User: The target is a secreted protein from Pseudomonadota: MIRLAHILVMAVVTSATSSIAERSQSPARLNTPDVCPDQPPEPEWMREMGPRDAHKRLLIQQIYRAESMQRIVEAQSCECATRYPPWDAAEAEYRDRYATGEYWDIVEATSESRRLANELRKIAKPICEAAGNW
The starting nanobody, numbered sequentially like the target, is: QVQLQESGGGLVQAGGSLRLSCAKSGRSFVYLLVGWFRQAPGKEREFVAAITVVDDSTNYADSVKGRFTILRDKGMNTAYLQMNSLEPEDTAVYYCAAARPNNVAIEEFLFWGQGTQVTVSS

A model of the two together, with the target as the first chain:
Amino acid sequence: MIRLAHILVMAVVTSATSSIAERSQSPARLNTPDVCPDQPPEPEWMREMGPRDAHKRLLIQQIYRAESMQRIVEAQSCECATRYPPWDAAEAEYRDRYATGEYWDIVEATSESRRLANELRKIAKPICEAAGNW
Amino acid sequence: QVQLQESGGGLVQAGGSLRLSCAKSGRSFVYLLVGWFRQAPGKEREFVAAITVVDDSTNYADSVKGRFTILRDKGMNTAYLQMNSLEPEDTAVYYCAAARPNNVAIEEFLFWGQGTQVTVSS
């Protein structure tokens, strides 16, 4: 009875501590202020867009997200200024390529930008996790 | 301004080698695929090689398989085309190009360099 009780206690303790340690490695979110407090805000004109223009705002947000992921890959680092650039380039790409598009062209461009961002995220995520900025 | 700039072209004898480089400069742009096309006088621009930025998967035209190798740097800043065992039929202007979607259809390549001349003498 004494030998079996000691073995059971040892096994339970080691299993519990391993599970707890693994759960503490949640990645940081892109828009989590506590990780990067100096994020450039979304431009006011985008925040003021009404419901009829929500698809345009969403496209610009996905363009920005794809730029963020690519900057991390290009830099091979995940500093806050790399991950959260000024909005200027995303605004310019929207104006240059999409602003005159029809509704469904903008919806399609949003899907494309989201796919690009998700593909680049596969490379960027490990870089940012190693830096503690995910 | 988004720019791709090719370098490394020139005159080479048949059987020789060249390495082309493609450098990205100017405003950052998002792409998943970088590749090379070529255009001989009087012919349509044709696919040569491409590499994906996600997993380094490569595609080659049948005419260059085993002779040409596409490479890139880790940070997406430079792509290379190593051309070995060059033949007179490889004479063309070579263009670097980048595509957003991960497929090799020419219409998906939105960003193009100015081209570099490769001439292979007999």

Advisor: All structures and effects described here are computed predictions of the interface, not measurements.

User: What does S28A do in the nanobody's CDR1?

Advisor: The modelled interface is essentially unchanged, so the starting design stays. S28 only grazes the target's Q70. Alanine rests against the target's E67 instead, while the nanobody's R100 loses contact with the target's E112.

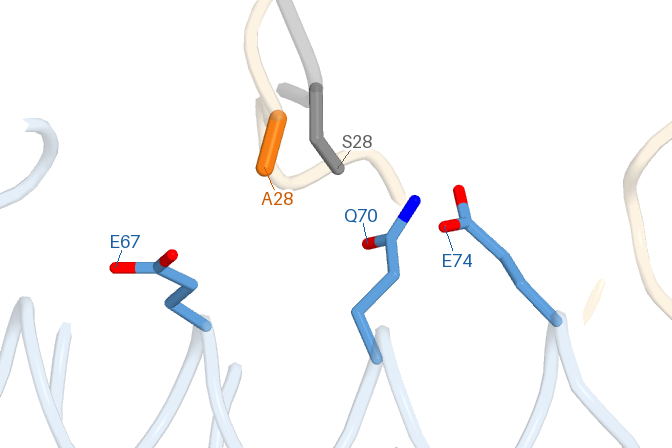
S28A is shown with the old side chain gray, the new one orange, and target residues E67, Q70 and E74 blue. Each close-up shows one of several predicted models, with close polar atoms joined by dashes; the text counts only contacts that most of the models share.

User: What about R100D, in CDR3?

Advisor: The predicted effect is strongly negative. R100 forms a salt bridge with the target's E93, hydrogen-bonds to its Y98 and lies against its E112 and L116. The variant cannot be placed reliably, plausibly because a short, acidic side chain loses that reach and faces two glutamates.

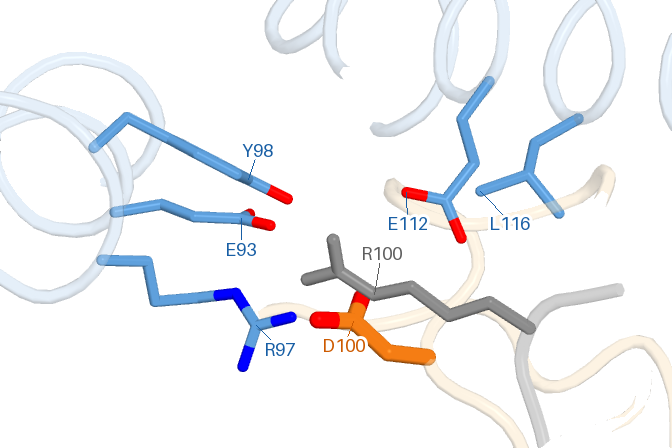
R100D is overlaid on the earlier pose, near target residues E93, R97, Y98 and E112.

User: How does S28F fare?

Advisor: It is predicted to boost binding and becomes the best design so far. Where serine hardly makes contact, phenylalanine lies across E67, Q70, R71 and E74 on a target helix. These residues are polar, but their carbon stems probably offer a shelf for a broad ring, which alanine is too small to cover.

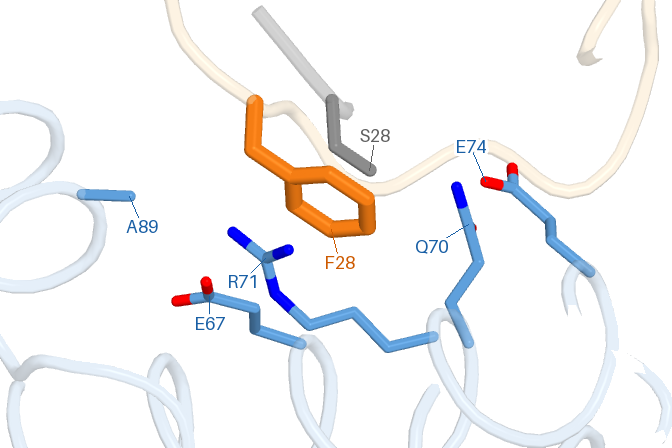
S28F is shown with target residues E67, Q70, R71 and E74.

User: With F28 in place, what does L32R do in CDR1?

Advisor: The modelled interface improves, and R32 is carried forward. Leucine sits against the target's L116, E119 and L120. Arginine keeps L116 and forms a salt bridge with E119, suggesting that a charge suits this spot. Other contacts shift too: the nanobody's N77 now meets the target's E74, and its L110 the target's R97.

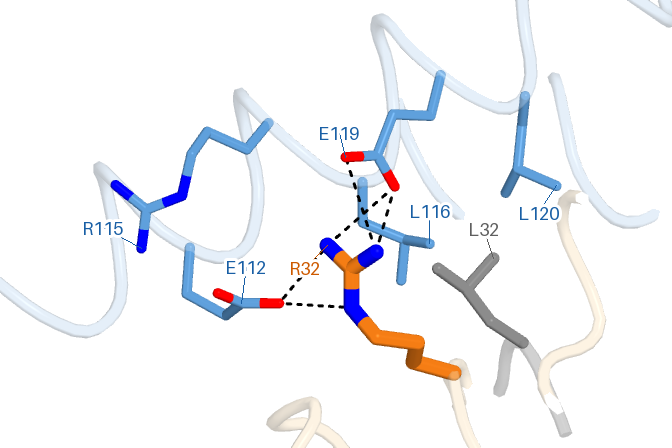
L32R is shown with target residues R115, L116, E119 and L120.

User: And F29L, in the same loop?

Advisor: The predicted effect is negative, so F29 stays. Phenylalanine only brushes the target's Q70, and leucine brushes Q70 and E93, which explains little. The ring may instead help support the loop's shape.

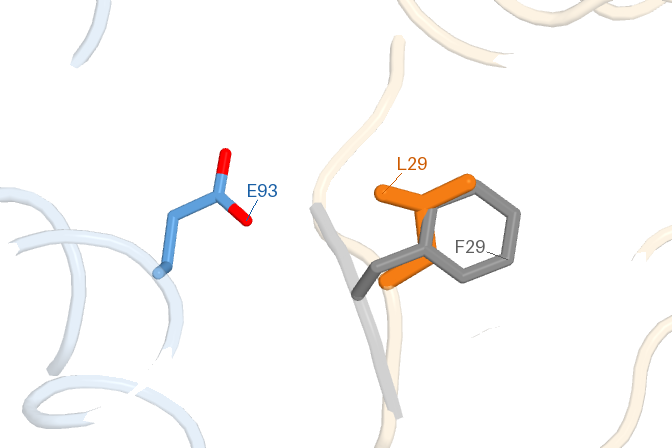
F29L is shown with target residue E93.

User: What happens with L110E, in CDR3?

Advisor: The modelled interface deteriorates, and the mutation is dropped. Glutamate replaces leucine's packing against the target's R97 with a salt bridge, and the nanobody's F111 loses contact with that arginine. Nonpolar contact may be worth more here than a charge pair.

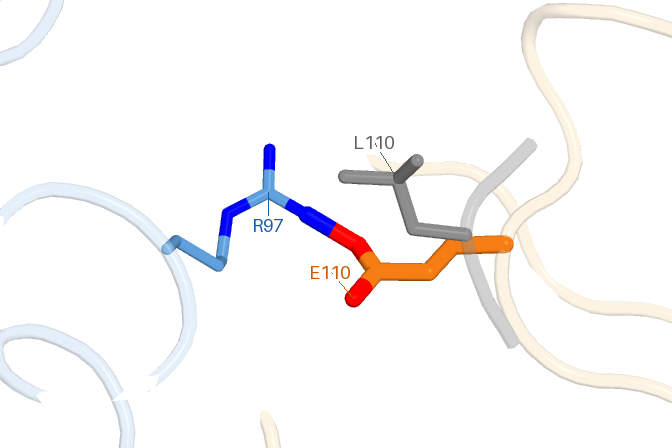
L110E is shown with target residue R97.

User: What if Y31R and R100I come together?

Advisor: The pair is predicted to diminish binding sharply, and no dependable pose emerges. Y31, in CDR1, lies against the target's Q70 and hydrogen-bonds to its E74. R100 pairs with the target's E93 and hydrogen-bonds to its S113, which isoleucine's side chain cannot do. Either mutation could be responsible.

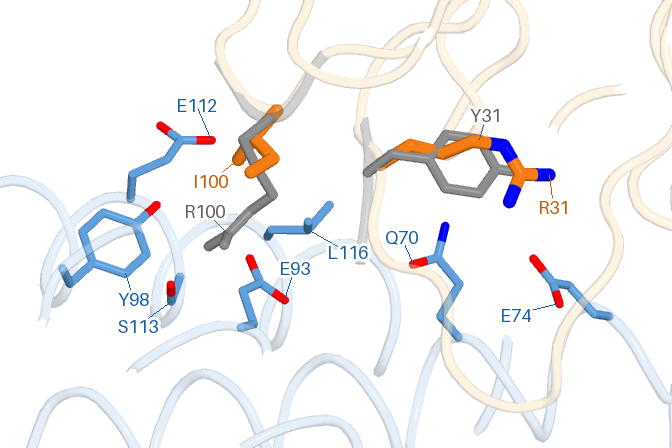
Y31R and R100I are overlaid on the earlier pose, near target residues Q70, E74, E93 and S113.

User: Does D56G, in CDR2, change anything?

Advisor: Its predicted effect is negative, so D56 remains. Neither residue holds a lasting contact with the target, and the nanobody's F111 slips off the target's R97. Glycine might loosen the loop, but the contacts leave the cause unclear.

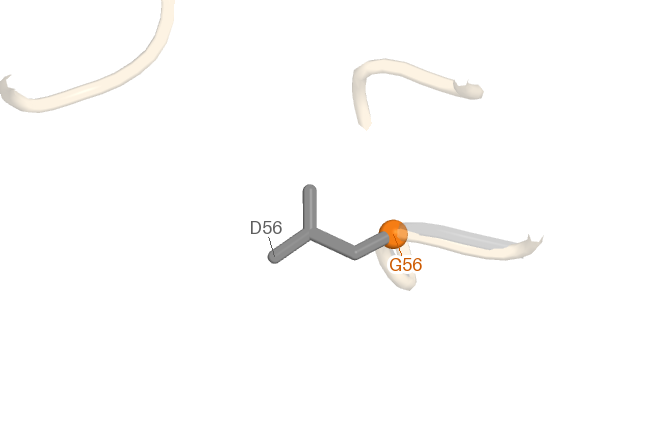
D56G is shown, with no target residue close enough to draw.

User: How about F28S with P101N?

Advisor: The modelled interface deteriorates greatly. Serine keeps only the target's E67, giving up the ring's contacts with Q70, R71 and E74. In CDR3, proline skims the target's E112, whereas asparagine finds no stable partner. The lost ring looks the likelier cause, though this variant cannot separate the two.

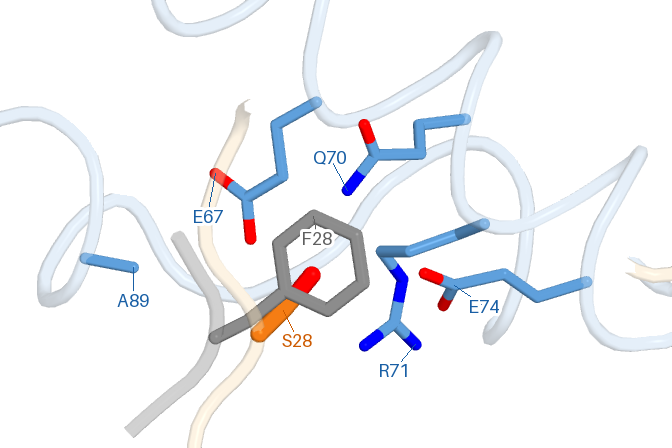
F28S is shown with target residues E67, Q70, R71 and E74.

User: And F28S alone?

Advisor: The predicted effect is again strongly negative, so a large loss does not require P101N. Serine touches only the target's E67. The nanobody's Y31 also loses its hydrogen bond to the target's E74, and its R32 leaves the target's L116, suggesting that the ring helps seat the whole loop.

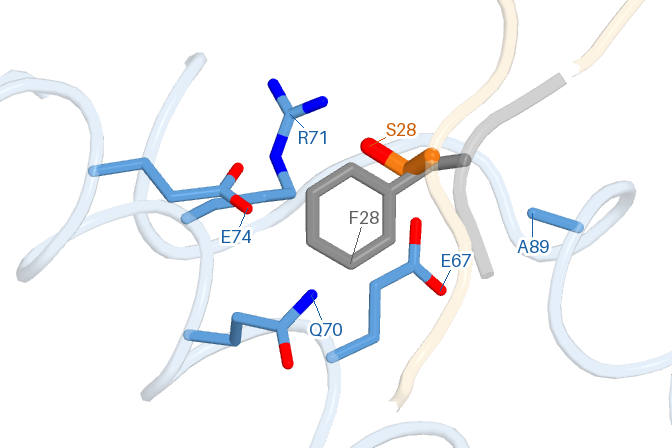
The single mutation F28S is shown with target residues E67, Q70, R71 and E74.

User: What does F28Y do?

Advisor: It is predicted to diminish binding, so phenylalanine stays. Tyrosine covers the same stretch of target helix and adds hydrogen bonds to E74 and the backbone of R71, while the nanobody's F111 loses the target's R97. The new bonds may not repay the cost of stripping water from the hydroxyl.

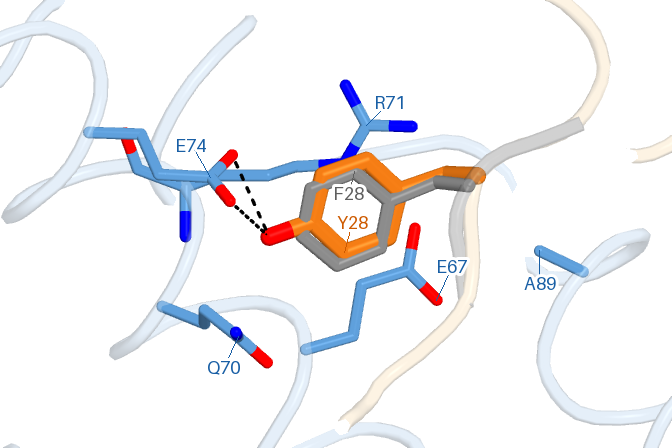
F28Y is shown with target residues E67, Q70, R71 and E74.

User: What comes of F28D with V30N?

Advisor: The modelled interface deteriorates severely, leaving the nanobody's placement uncertain. The pair removes both the F28 ring and V30, which nestles against the target's A66, E67 and L116. Polar replacements probably suit these packing sites poorly, but their separate effects are unknown.

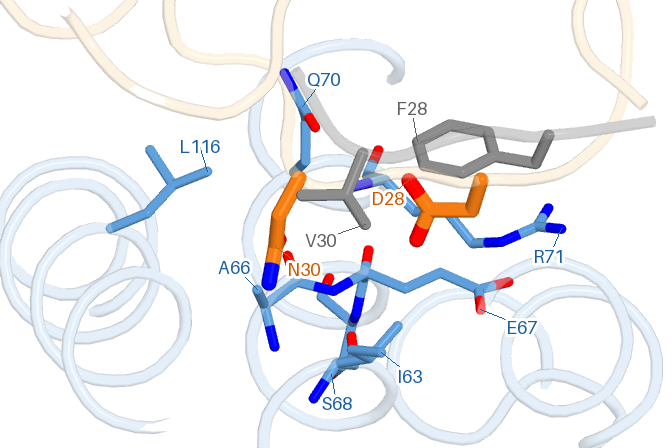
F28D and V30N are overlaid on the earlier pose, near target residues A66, E67, R71 and L116.

User: And F28D with R100K?

Advisor: Together they are predicted to diminish binding greatly. D28 forms a salt bridge with the target's R71 but sits close to its similarly charged E67 and E74. K100 retains arginine's links to the target's E93 and S113 and adds a hydrogen bond to its Y98. That points toward position 28, although neither mutation is isolated.

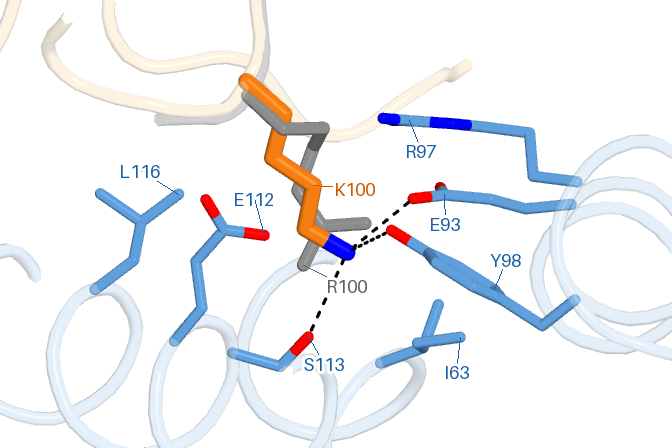
R100K is shown with target residues E93, Y98 and S113.

User: How does Y31I turn out?

Advisor: The predicted effect is large and negative. The backbone hydrogen bond to the target's Q70 survives, but isoleucine loses tyrosine's packing against Q70 and its hydrogen bond to the target's E74. Nonpolar bulk alone seems insufficient here.

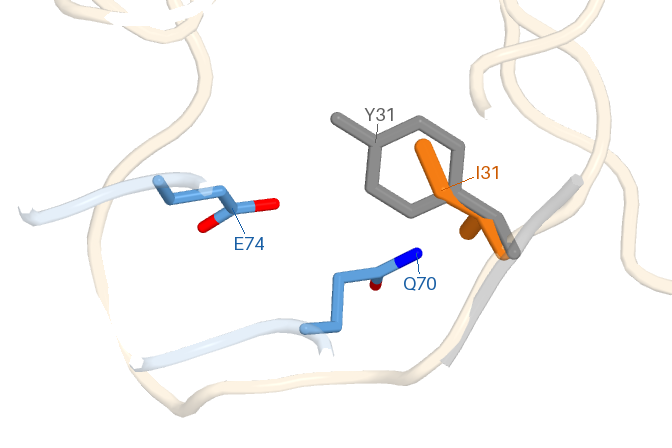
Y31I is shown with target residues Q70 and E74.

User: What about F28K?

Advisor: The modelled interface deteriorates heavily, and the variant has no trustworthy pose. Lysine could in principle pair with the target's E67 or E74, but it lacks phenylalanine's flat face and might be repelled by the target's R71.

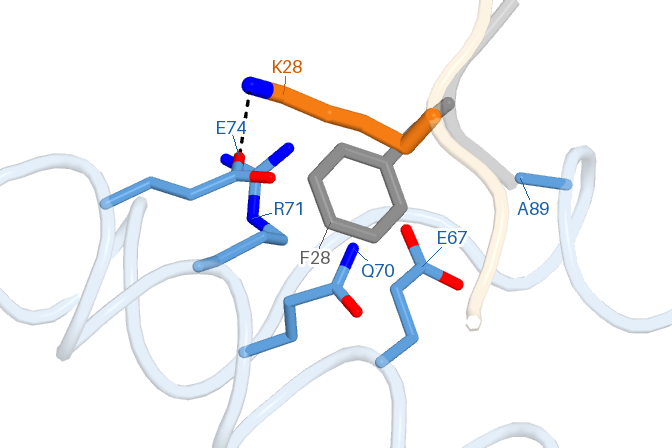
F28K is shown with target residues E67, Q70, R71 and E74.

User: What do R32E and F111W do together?

Advisor: Their predicted effect is positive, making this the best design so far. Position 32 stays against the target's L116 but switches salt bridge from E119 to R115, despite the nearby negative charge of E112. In CDR3, tryptophan lacks phenylalanine's steady contact with the target's R97, which the nanobody's R100 now lies against. Position 32 can apparently find a partner for either charge, but neither mutation can be credited alone.

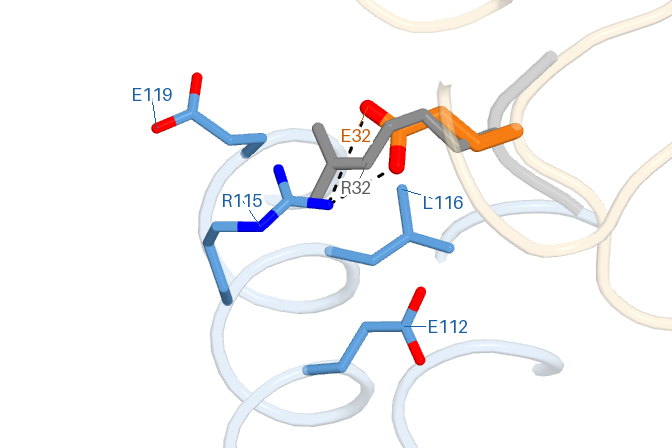
R32E is shown with target residues E112, R115, L116 and E119.

User: With E32 and W111 kept, what does Y31T do?

Advisor: It is predicted to diminish binding markedly. Like isoleucine, threonine keeps only the backbone hydrogen bond to the target's Q70. It has a hydroxyl, but is probably too short to carry it to the target's E74 as tyrosine does.

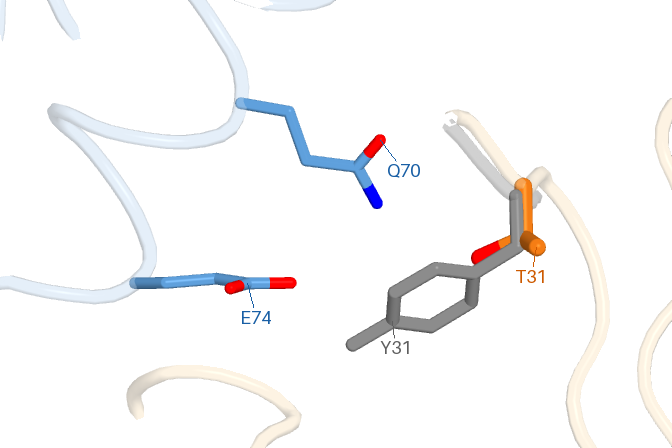
Y31T is shown with target residues Q70 and E74.

User: And L110F?

Advisor: The predicted effect is about neutral, so L110 stays. Both side chains rest against the target's R97, while the nanobody's W111 replaces its R100 against that arginine. Either nonpolar residue seems adequate.

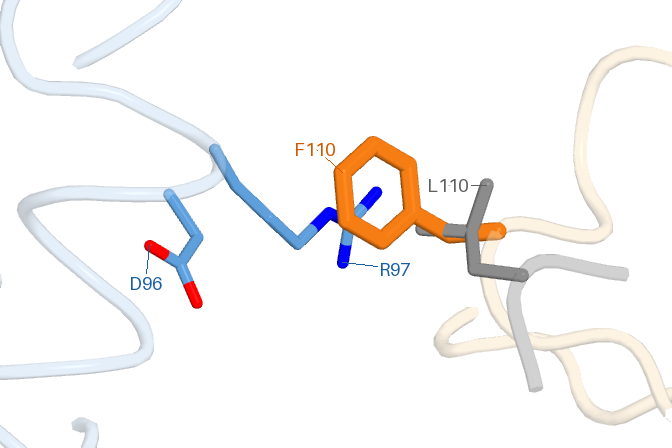
L110F is shown with target residues D96 and R97.

User: Which design is best overall, and what does this target want?

Advisor: The best carries S28F, L32E and F111W relative to the start. Its modelled interface is greatly improved and confidently predicted: QVQLQESGGGLVQAGGSLRLSCAKSGRFFVYELVGWFRQAPGKEREFVAAITVVDDSTNYADSVKGRFTILRDKGMNTAYLQMNSLEPEDTAVYYCAAARPNNVAIEEFLWWGQGTQVTVSS

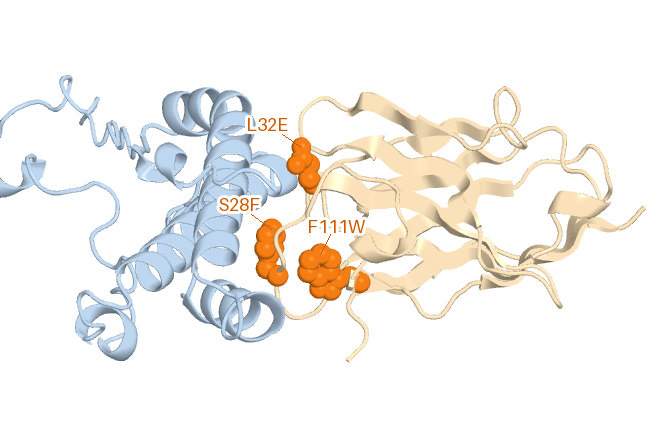
The final complex shows the target in pale blue, the nanobody in pale orange and the mutated side chains as orange spheres.

The predictions favor a CDR1 that covers the target helix from E67 to E74. Nanobody position 28 does best with phenylalanine, ahead of tyrosine and well ahead of serine or lysine. Position 31 favors tyrosine, whose ring meets the target's Q70 and whose hydroxyl reaches its E74. Between them, F29 is preferred to leucine, and V30 supplies nonpolar packing, though it is never changed alone.

At nanobody position 32, the predictions favor a charged side chain that touches the target's L116 and pairs with its E119 or R115, with glutamate tested only alongside W111. In CDR3, they favor a long, positive residue at 100 facing the target's E93, and leucine or phenylalanine at 110 against its R97. The nanobody's unmutated K24 and R27 add salt bridges to the target's E74 and D96.

The predictions argue against short side chains at nanobody position 31, aspartate at 100, glycine at 56, and trading the nonpolar packing at 28 or 110 for a charge, even where a salt bridge can form.